# Fitting a helical minibinder to flavodoxin

The binder in this study covers a patch of a bacterial flavodoxin built around one face of a helix and the loops beside it. The patch mixes nonpolar side chains with polar and charged groups. The binder is a helical miniprotein of 63 residues.

Target sequence: MKIAVISYSLTGNNEVLAKGVAGALPAEHIRLTEDKRRTNATIFGDVVLGRTPKVRPGPESMAPYDLVIFVGPVWMGTAAFPFRAYFRRLKKEAKRYAYISLSGGSLGSNTKLSANLKKQTGRAPEAVVDLHIADLLPQDPKPTTKDIGAYRVSEETARRLTGTVVGKLREKVLKEA

Starting binder: MSELEEQAREILNNLDEFAAAMPELLEFMPPDEFKENLSEAVEEALEDGDEDFFRRMRRWRRR

The two are predicted to dock like this:
């Protein structure tokens, strides 16, 4: 079985997690990029208007793989919009997939993420792992939005999160028991 | 005033109406934050000459 980890990252946290997960499975790591830098305004505009950003590589890069594991942020309760071209391709050419996110978590769990993914791809993800930066910071006092935005995952924390993610993937997706 | 500048001004003068029309998104942010983000998105789209942004906003408004 050929596995790809397809990542998109704003601050680098999801990139570090994606690299760790790809190395541990193992899987090929495909990093998505855009021509223009993201701002809060461009994120908001794309989400409100339902736009599909252009990304490199394009969704044809999924062709060799049986299982695709997306790793990226959550934008306003849904998967990051740079993945939309890939999700649209999955609706036409069914592949197994999962979604992994290290998101801010300031508004709590992303409870609509799985349903939104099903709507976009035509089938439920085999797993959703919704990790929150807010949960990685000291809780007394509670972290602010500024603390969450400044967070950069350490090597030690990345290894721990990778272990958690890979364990869940092996249980729920790879069925290695 | 260009066509895009006129369209941008119209959106910026009607932020309350847009916030009220998108209740699903207000689940994720308060109305004041919604309006601030929309204002910034409009200004950035105008600066970039993003005609697609304004075309989509017009279609959305007609609903």
């Amino acid at each position: 079985m050929k596995i790809a980890v397809i990542s998109y990252s704003l601050t680098g946290n999801n990139e570090v997690l994606a690299k760790g997960v790809a190395g541990a499975l193992p899987a090929e790591h495909i990093r998505l990029t855009e021509d223009k830098r993201r701002t809060n305004a461009t994120i908001f505009g794309d989400v409100v208007l339902g736009r599909t950003p252009k990304v490199r590589p394009g969704p044809e890069s999924m062709a060799p793989y049986d299982l695709v594991i997306f790793v990226g942020p959550v934008w306003m309760g849904t998967a990051a919009f740079p993945f939309r071209a890939y999700f649209r391709r999955l609706k036409k050419e069914a592949k197994r997939y999962a979604y992994i996110s290290l998101s801010g978590g300031s508004l709590g769990s992303n409870t609509k993420l799985s349903a939104n993914l099903k709507k976009q791809t035509g089938r439920a993800p085999e797993a959703v792992v919704d990790l929150h930066i807010a949960d990685l910071l000291p809780q007394d006092p509670k972290p602010t939005t500024k603390d969450i935005g400044a967070y950069r995952v350490s090597e030690e924390t990345a290894r721990r999160l990778t272990g958690t993610v890979v364990g869940k993937l092996r249980e729920k997706v790879l069925k290695e028991a | 005033m260009s066509e895009l500048e006129e369209q941008a001004r119209e959106i910026l003068n009607n932020l309350d109406e847009f916030a009220a029309a998108m209740p699903e998104l207000l689940e994720f942010m308060p109305p004041d934050e919604f309006k601030e983000n929309l204002s910034e998105a409009v200004e950035e789209a105008l600066e970039d000459g993003d005609e697609d942004f304004f075309r989509r906003m017009r279609r959305w408004r007609r609903r």

All structures and outcomes here are computed estimates of how well the two proteins fit, and none has been checked by experiment. Each step mutates the current lead, the best design so far, and is compared with it.

## Step 1: N37S + E43A

Binder Asn37 and Glu43, both in helix 3, are shortened. Neither has assignable contacts, because the starting design cannot be placed reliably on the target. The variant scores below the current lead and is dropped. Its placement is also uncertain, so no contact explains the result.

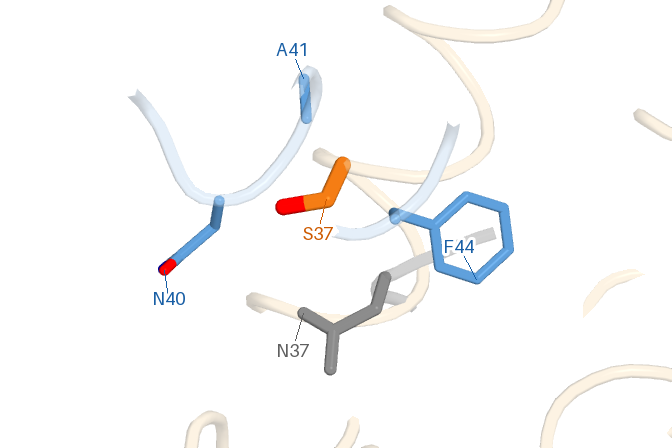
N37S is shown with the old side chain in gray, the new one in orange, and target Asn40, Ala41 and Phe44 in blue. In every panel, a dashed line is a polar contact in that particular model; only those that persist from model to model count as bonds in the text.

## Step 2: F28K + M57F

Binder Phe28 in helix 2 becomes a charged lysine, and Met57 in helix 4 becomes aromatic. Neither has known partners. The pair scores below the lead, again without a dependable binding mode, and the two effects cannot be separated.

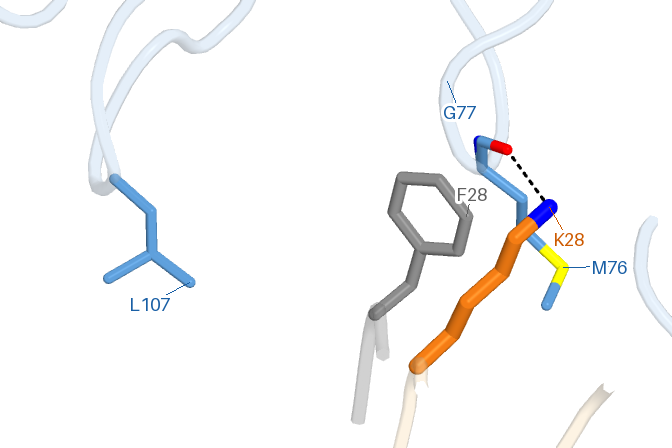
F28K is shown with target Met76, Gly77 and Leu107.

## Step 3: F34Y + R56F

This step adds a hydroxyl to binder Phe34 in helix 3 and exchanges the charge of Arg56 in helix 4 for a ring. Their original contacts are undefined. The result scores below the lead, and its uncertain docking offers no reason why.

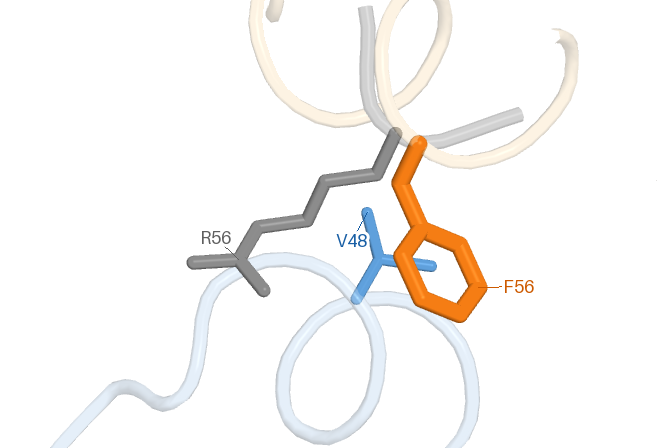
R56F is shown with target Val48, the old binder superposed on the new pose.

## Step 4: M29S + N37D

Binder Met29, in a loop, becomes small and polar, while Asn37 gains a negative charge. Neither can yet be located against the target. This design scores below the lead and finds no clear resting place, leaving the cause open.

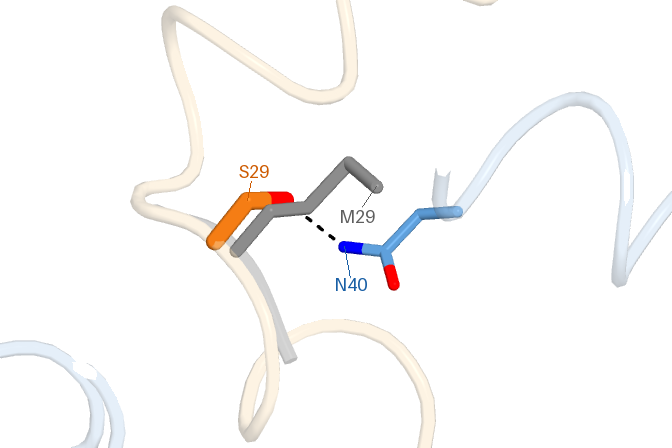
M29S is shown with target Asn40, the old binder overlaid on the new pose.

## Step 5: E44Q + D50N

Two binder acids without established partners, Glu44 in helix 3 and Asp50 in the following loop, become amides. The variant scores below the lead. Removing negative charge could reduce attraction to basic target residues, but there is no trustworthy complex in which to check.

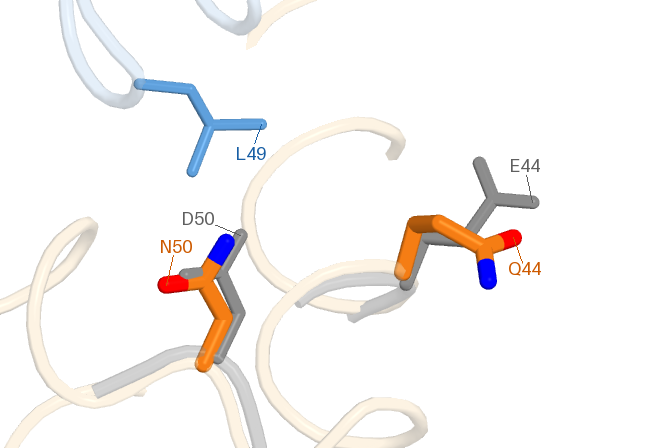
E44Q and D50N are shown with target Leu49, the old binder superposed on the new pose.

## Step 6: P31L

Leucine replaces binder Pro31, which begins helix 3 and has no known target contact. The mutant scores below the lead. Its position on flavodoxin remains unresolved, as does the reason for the decline.

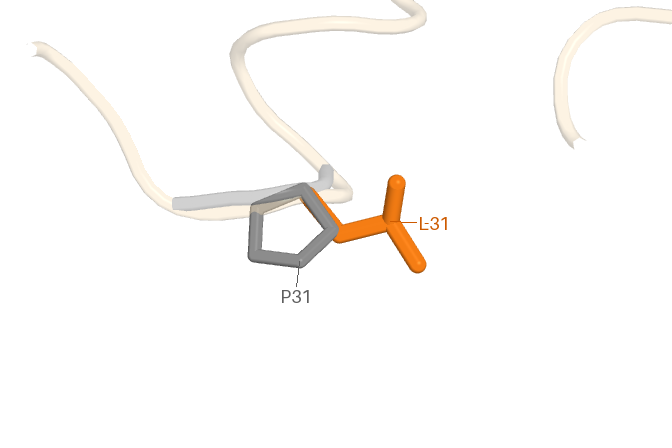
P31L is shown with the old binder overlaid on the new pose and no target residue near enough to draw.

## Step 7: F28E

Binder Phe28, its surroundings still undefined, becomes glutamate. The design scores below the lead and has no reliable orientation. Since this mutation stands alone, it suggests that a charge is a poor substitute for the ring.

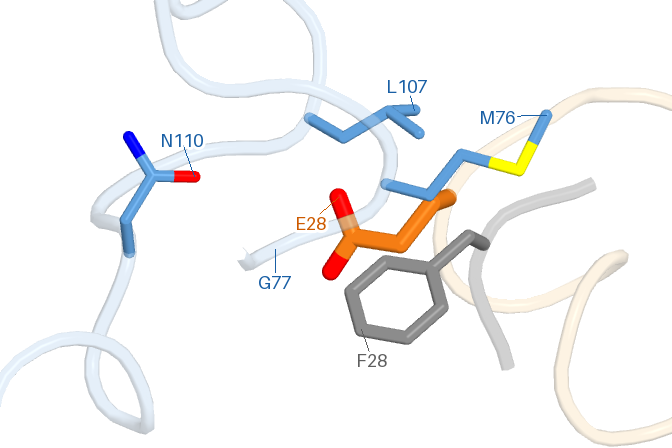
F28E is shown with target Met76, Gly77, Leu107 and Asn110.

## Step 8: D48I

Binder Asp48, at the end of helix 3 and without identified partners, becomes a branched, nonpolar isoleucine. This scores below the lead. The modelled complex is too uncertain to supply an explanation.

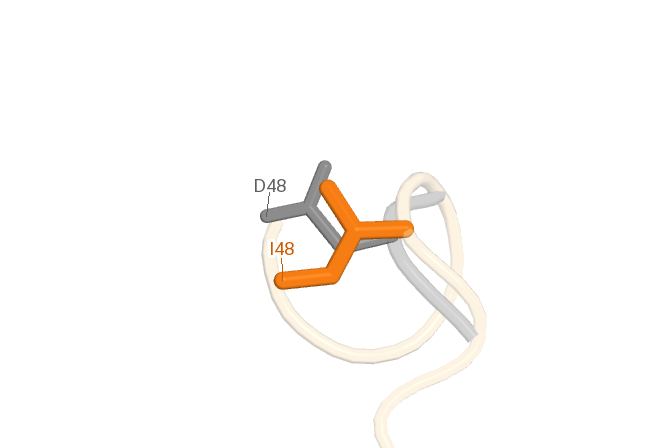
D48I is shown with the old binder superposed on the new pose and no target residue within drawing range.

## Step 9: F28L

Leucine keeps binder position 28 hydrophobic but removes the ring, whose contacts are unknown. The variant scores below the lead, which is still the starting design. No firm placement emerges, suggesting that hydrophobicity alone is not enough here.

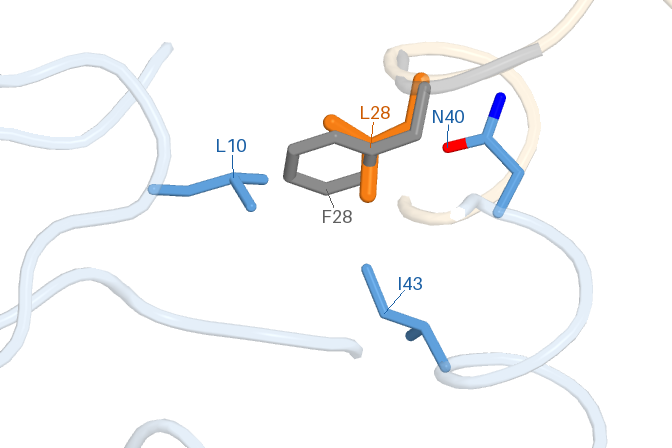
F28L is shown with target Leu10, Asn40 and Ile43, the old binder overlaid on the new pose.

## Step 10: F28Y + E40A

Binder Phe28 gains a hydroxyl, and Glu40 in helix 3 is trimmed to alanine. Neither has had definable contacts. The pair scores above the current lead and replaces it.

The binder now takes a credible position. Its Tyr28 lies against target Met76 and Gly77, while its Ala40 just grazes target Ala41. Glycine leaves backbone exposed for a flat ring to cover, and methionine pairs well with aromatics. Tyrosine may suit this site by offering a ring with a polar tip, a combination that phenylalanine, leucine, lysine and glutamate all lack. Alternatively, alanine may let helix 3 approach more closely. Neither mutation can take the credit alone.

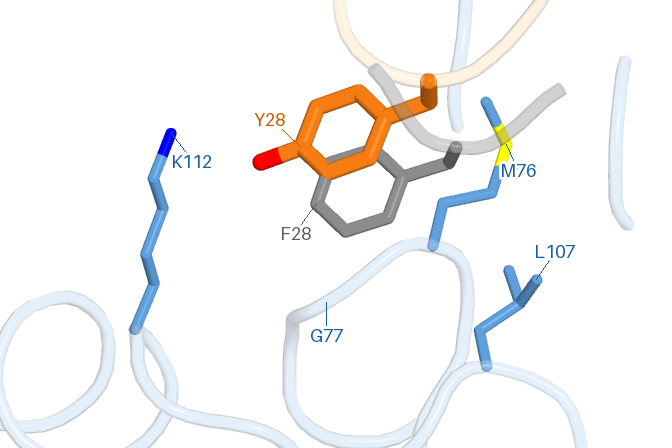
F28Y is shown with target Met76, Gly77, Leu107 and Lys112.

## Step 11: E27D + F34M

Binder Glu27 in helix 2 forms a salt bridge with target Lys112, and binder Phe34 rests against target Phe44. The acid is shortened by one carbon, and the ring becomes a flexible methionine. The variant scores below the lead and is discarded.

The defined binding mode disappears. Aspartate may fall short of the lysine, or methionine may fit the target ring less snugly, and either could account for the loss.

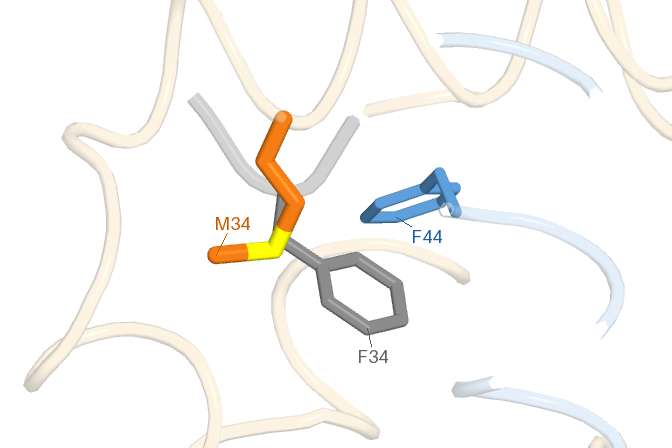
F34M is shown with target Phe44.

## Step 12: L25I

Binder Leu25 in helix 2 touches target Val48. Changed to its isomer isoleucine, it gives a design that scores above the lead and is carried forward.

Ile25 keeps that contact and also reaches target Met76, although binder Glu44 loses touch with target Ala41. Branching nearer the backbone probably fits the space between the target's helix and loop better, with little change in hydrophobicity.

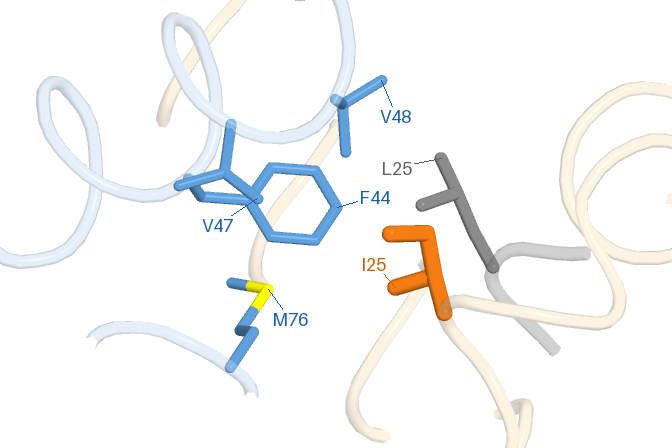
L25I is shown with target Phe44, Val47, Val48 and Met76.

## Step 13: M22R + E24D

Binder Met22, a loop residue leaning on target Val48, becomes arginine. Binder Glu24 in helix 2, with no persistent target partner, becomes aspartate. This design scores far above the lead and takes its place.

Arg22 donates a hydrogen bond to the backbone of target Val48, and binder Tyr28 extends its contacts to target Leu107. Asp24 stays unengaged. Carbonyls near the C-terminal end of a helix often lack partners within it, and a long, positive donor suits them well. Arginine is therefore the likelier contributor, though it is not tested alone.

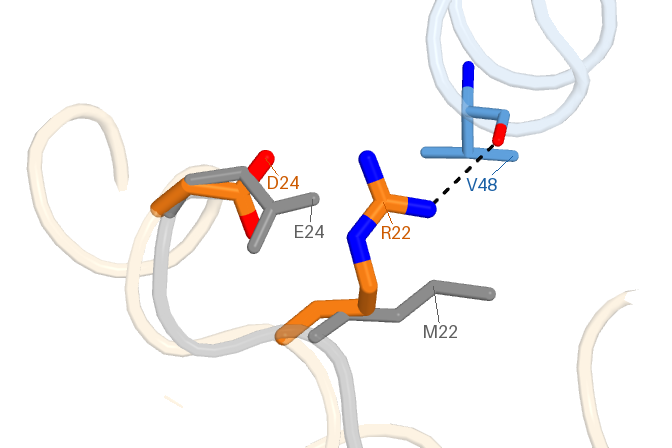
M22R and E24D are shown with target Val48.

## Step 14: E6R + W60L

The charge of binder Glu6, which lies in helix 1 without lasting target contact, is reversed. Binder Trp60 in helix 4, which meets target Val48, shrinks to leucine. The variant scores about level with the lead and is not adopted.

Arg6 finds no partner, Leu60 settles against target Leu49, and binder Arg56 loses its hydrogen bond to the backbone of that same leucine. The large ring seems dispensable, although gains and losses may be cancelling.

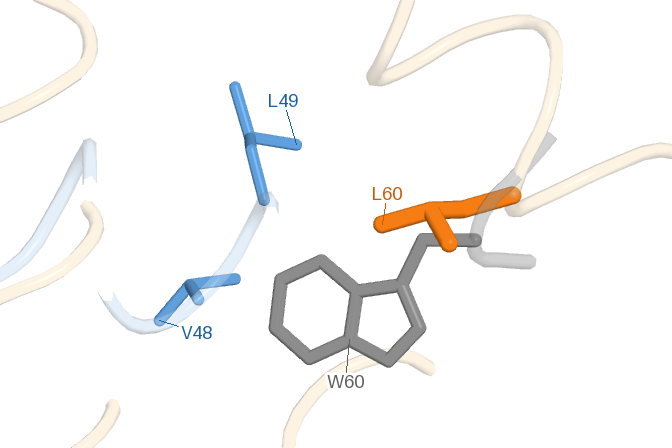
W60L is shown with target Val48 and Leu49.

## Step 15: P31L + W60L

Leucine replaces both binder Pro31, which has no regular contact with the target, and Trp60, which sits against target Val48. The combination scores above the current lead, and both mutations are kept.

Leu31 makes no stable contact, and Leu60 only brushes target Val48 and Leu49. Elsewhere, binder Arg22 adds a hydrogen bond to the backbone of target Val47, and binder Glu44 regains target Ala41. Binder Ile25 parts from target Met76, and binder Arg56 loses its backbone hydrogen bond to target Leu49.

A small shift of the whole binder may be responsible, since the leucines' own contacts do not explain the gain. P31L alone sets the starting design back, and W60L with E6R makes little difference, so the benefit appears to depend on context.

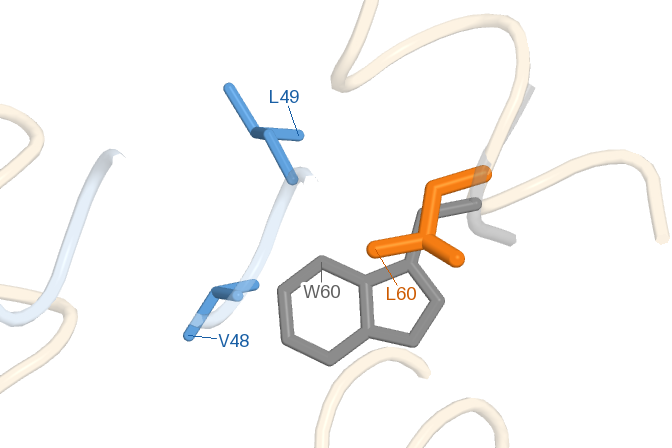
W60L is shown beside target Val48 and Leu49.

## Step 16: D50S

Binder Asp50, in the loop before helix 4, forms a salt bridge with target Arg51. With a neutral serine there, the design scores far below the lead, so aspartate stays.

Ser50 holds no target residue. Binder Phe53 also loses target Arg51, and binder Glu44 loses target Thr42, while binder Ile25 picks up target Val47. The salt bridge probably both attracts the arginine and positions it for neighbouring contacts. This agrees with step 5, where the same charge is removed along with another.

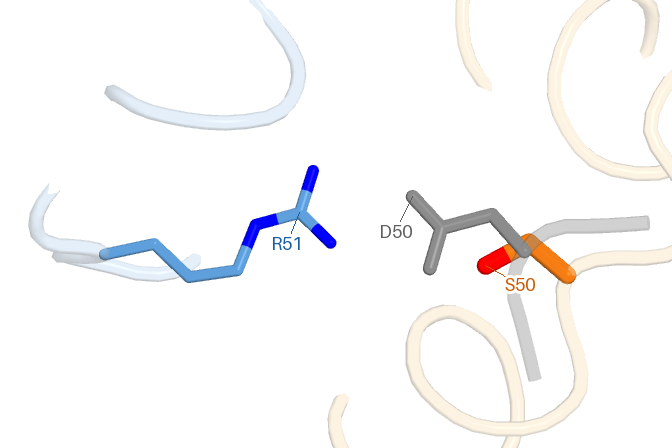
D50S is shown with target Arg51.

## The resulting design

The best design is the lead from step 15, carrying M22R + E24D + L25I + F28Y + P31L + E40A + W60L. It scores far above the start, and its interface is predicted with confidence.

Final binder: MSELEEQAREILNNLDEFAAARPDILEYMPLDEFKENLSAAVEEALEDGDEDFFRRMRRLRRR

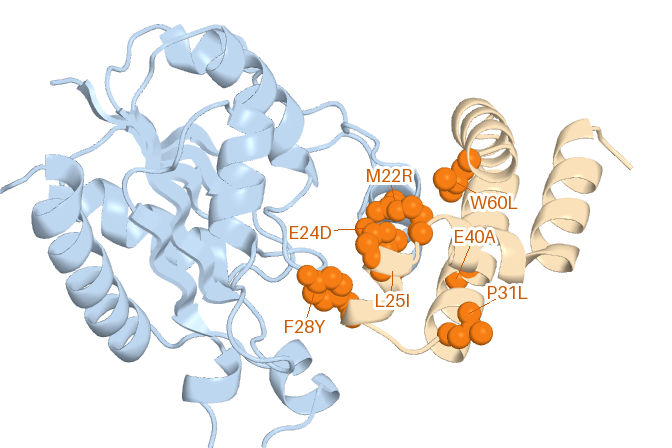
The whole final complex is shown with the target in pale blue, the binder in pale orange, and side chains that differ from the start as orange spheres.

## What this surface asks of a binder

The predictions favor a largely nonpolar cover for the target helix. Binder Met29, Phe34, Asn37 and Leu38 surround target Phe44, a branched Ile25 meets target Val48, and binder Phe53, Arg56 and Met57 cover target Leu49. At binder position 28, the favored designs place a tyrosine ring against target Met76, Gly77 and Leu107.

Around this centre, they favor matched polar groups. A long donor at binder position 22 reaches the backbone of target Val47 and Val48. Binder Glu27 pairs with target Lys112, binder Glu44 hydrogen-bonds to target Thr39, and binder Asp50 and Asp52 both engage target Arg51.

The clearest change to avoid is losing the acid at binder position 50. The predictions also disfavor a charged or aliphatic residue at 28, at least in the starting design, and shortening Glu27 while removing the ring at 34.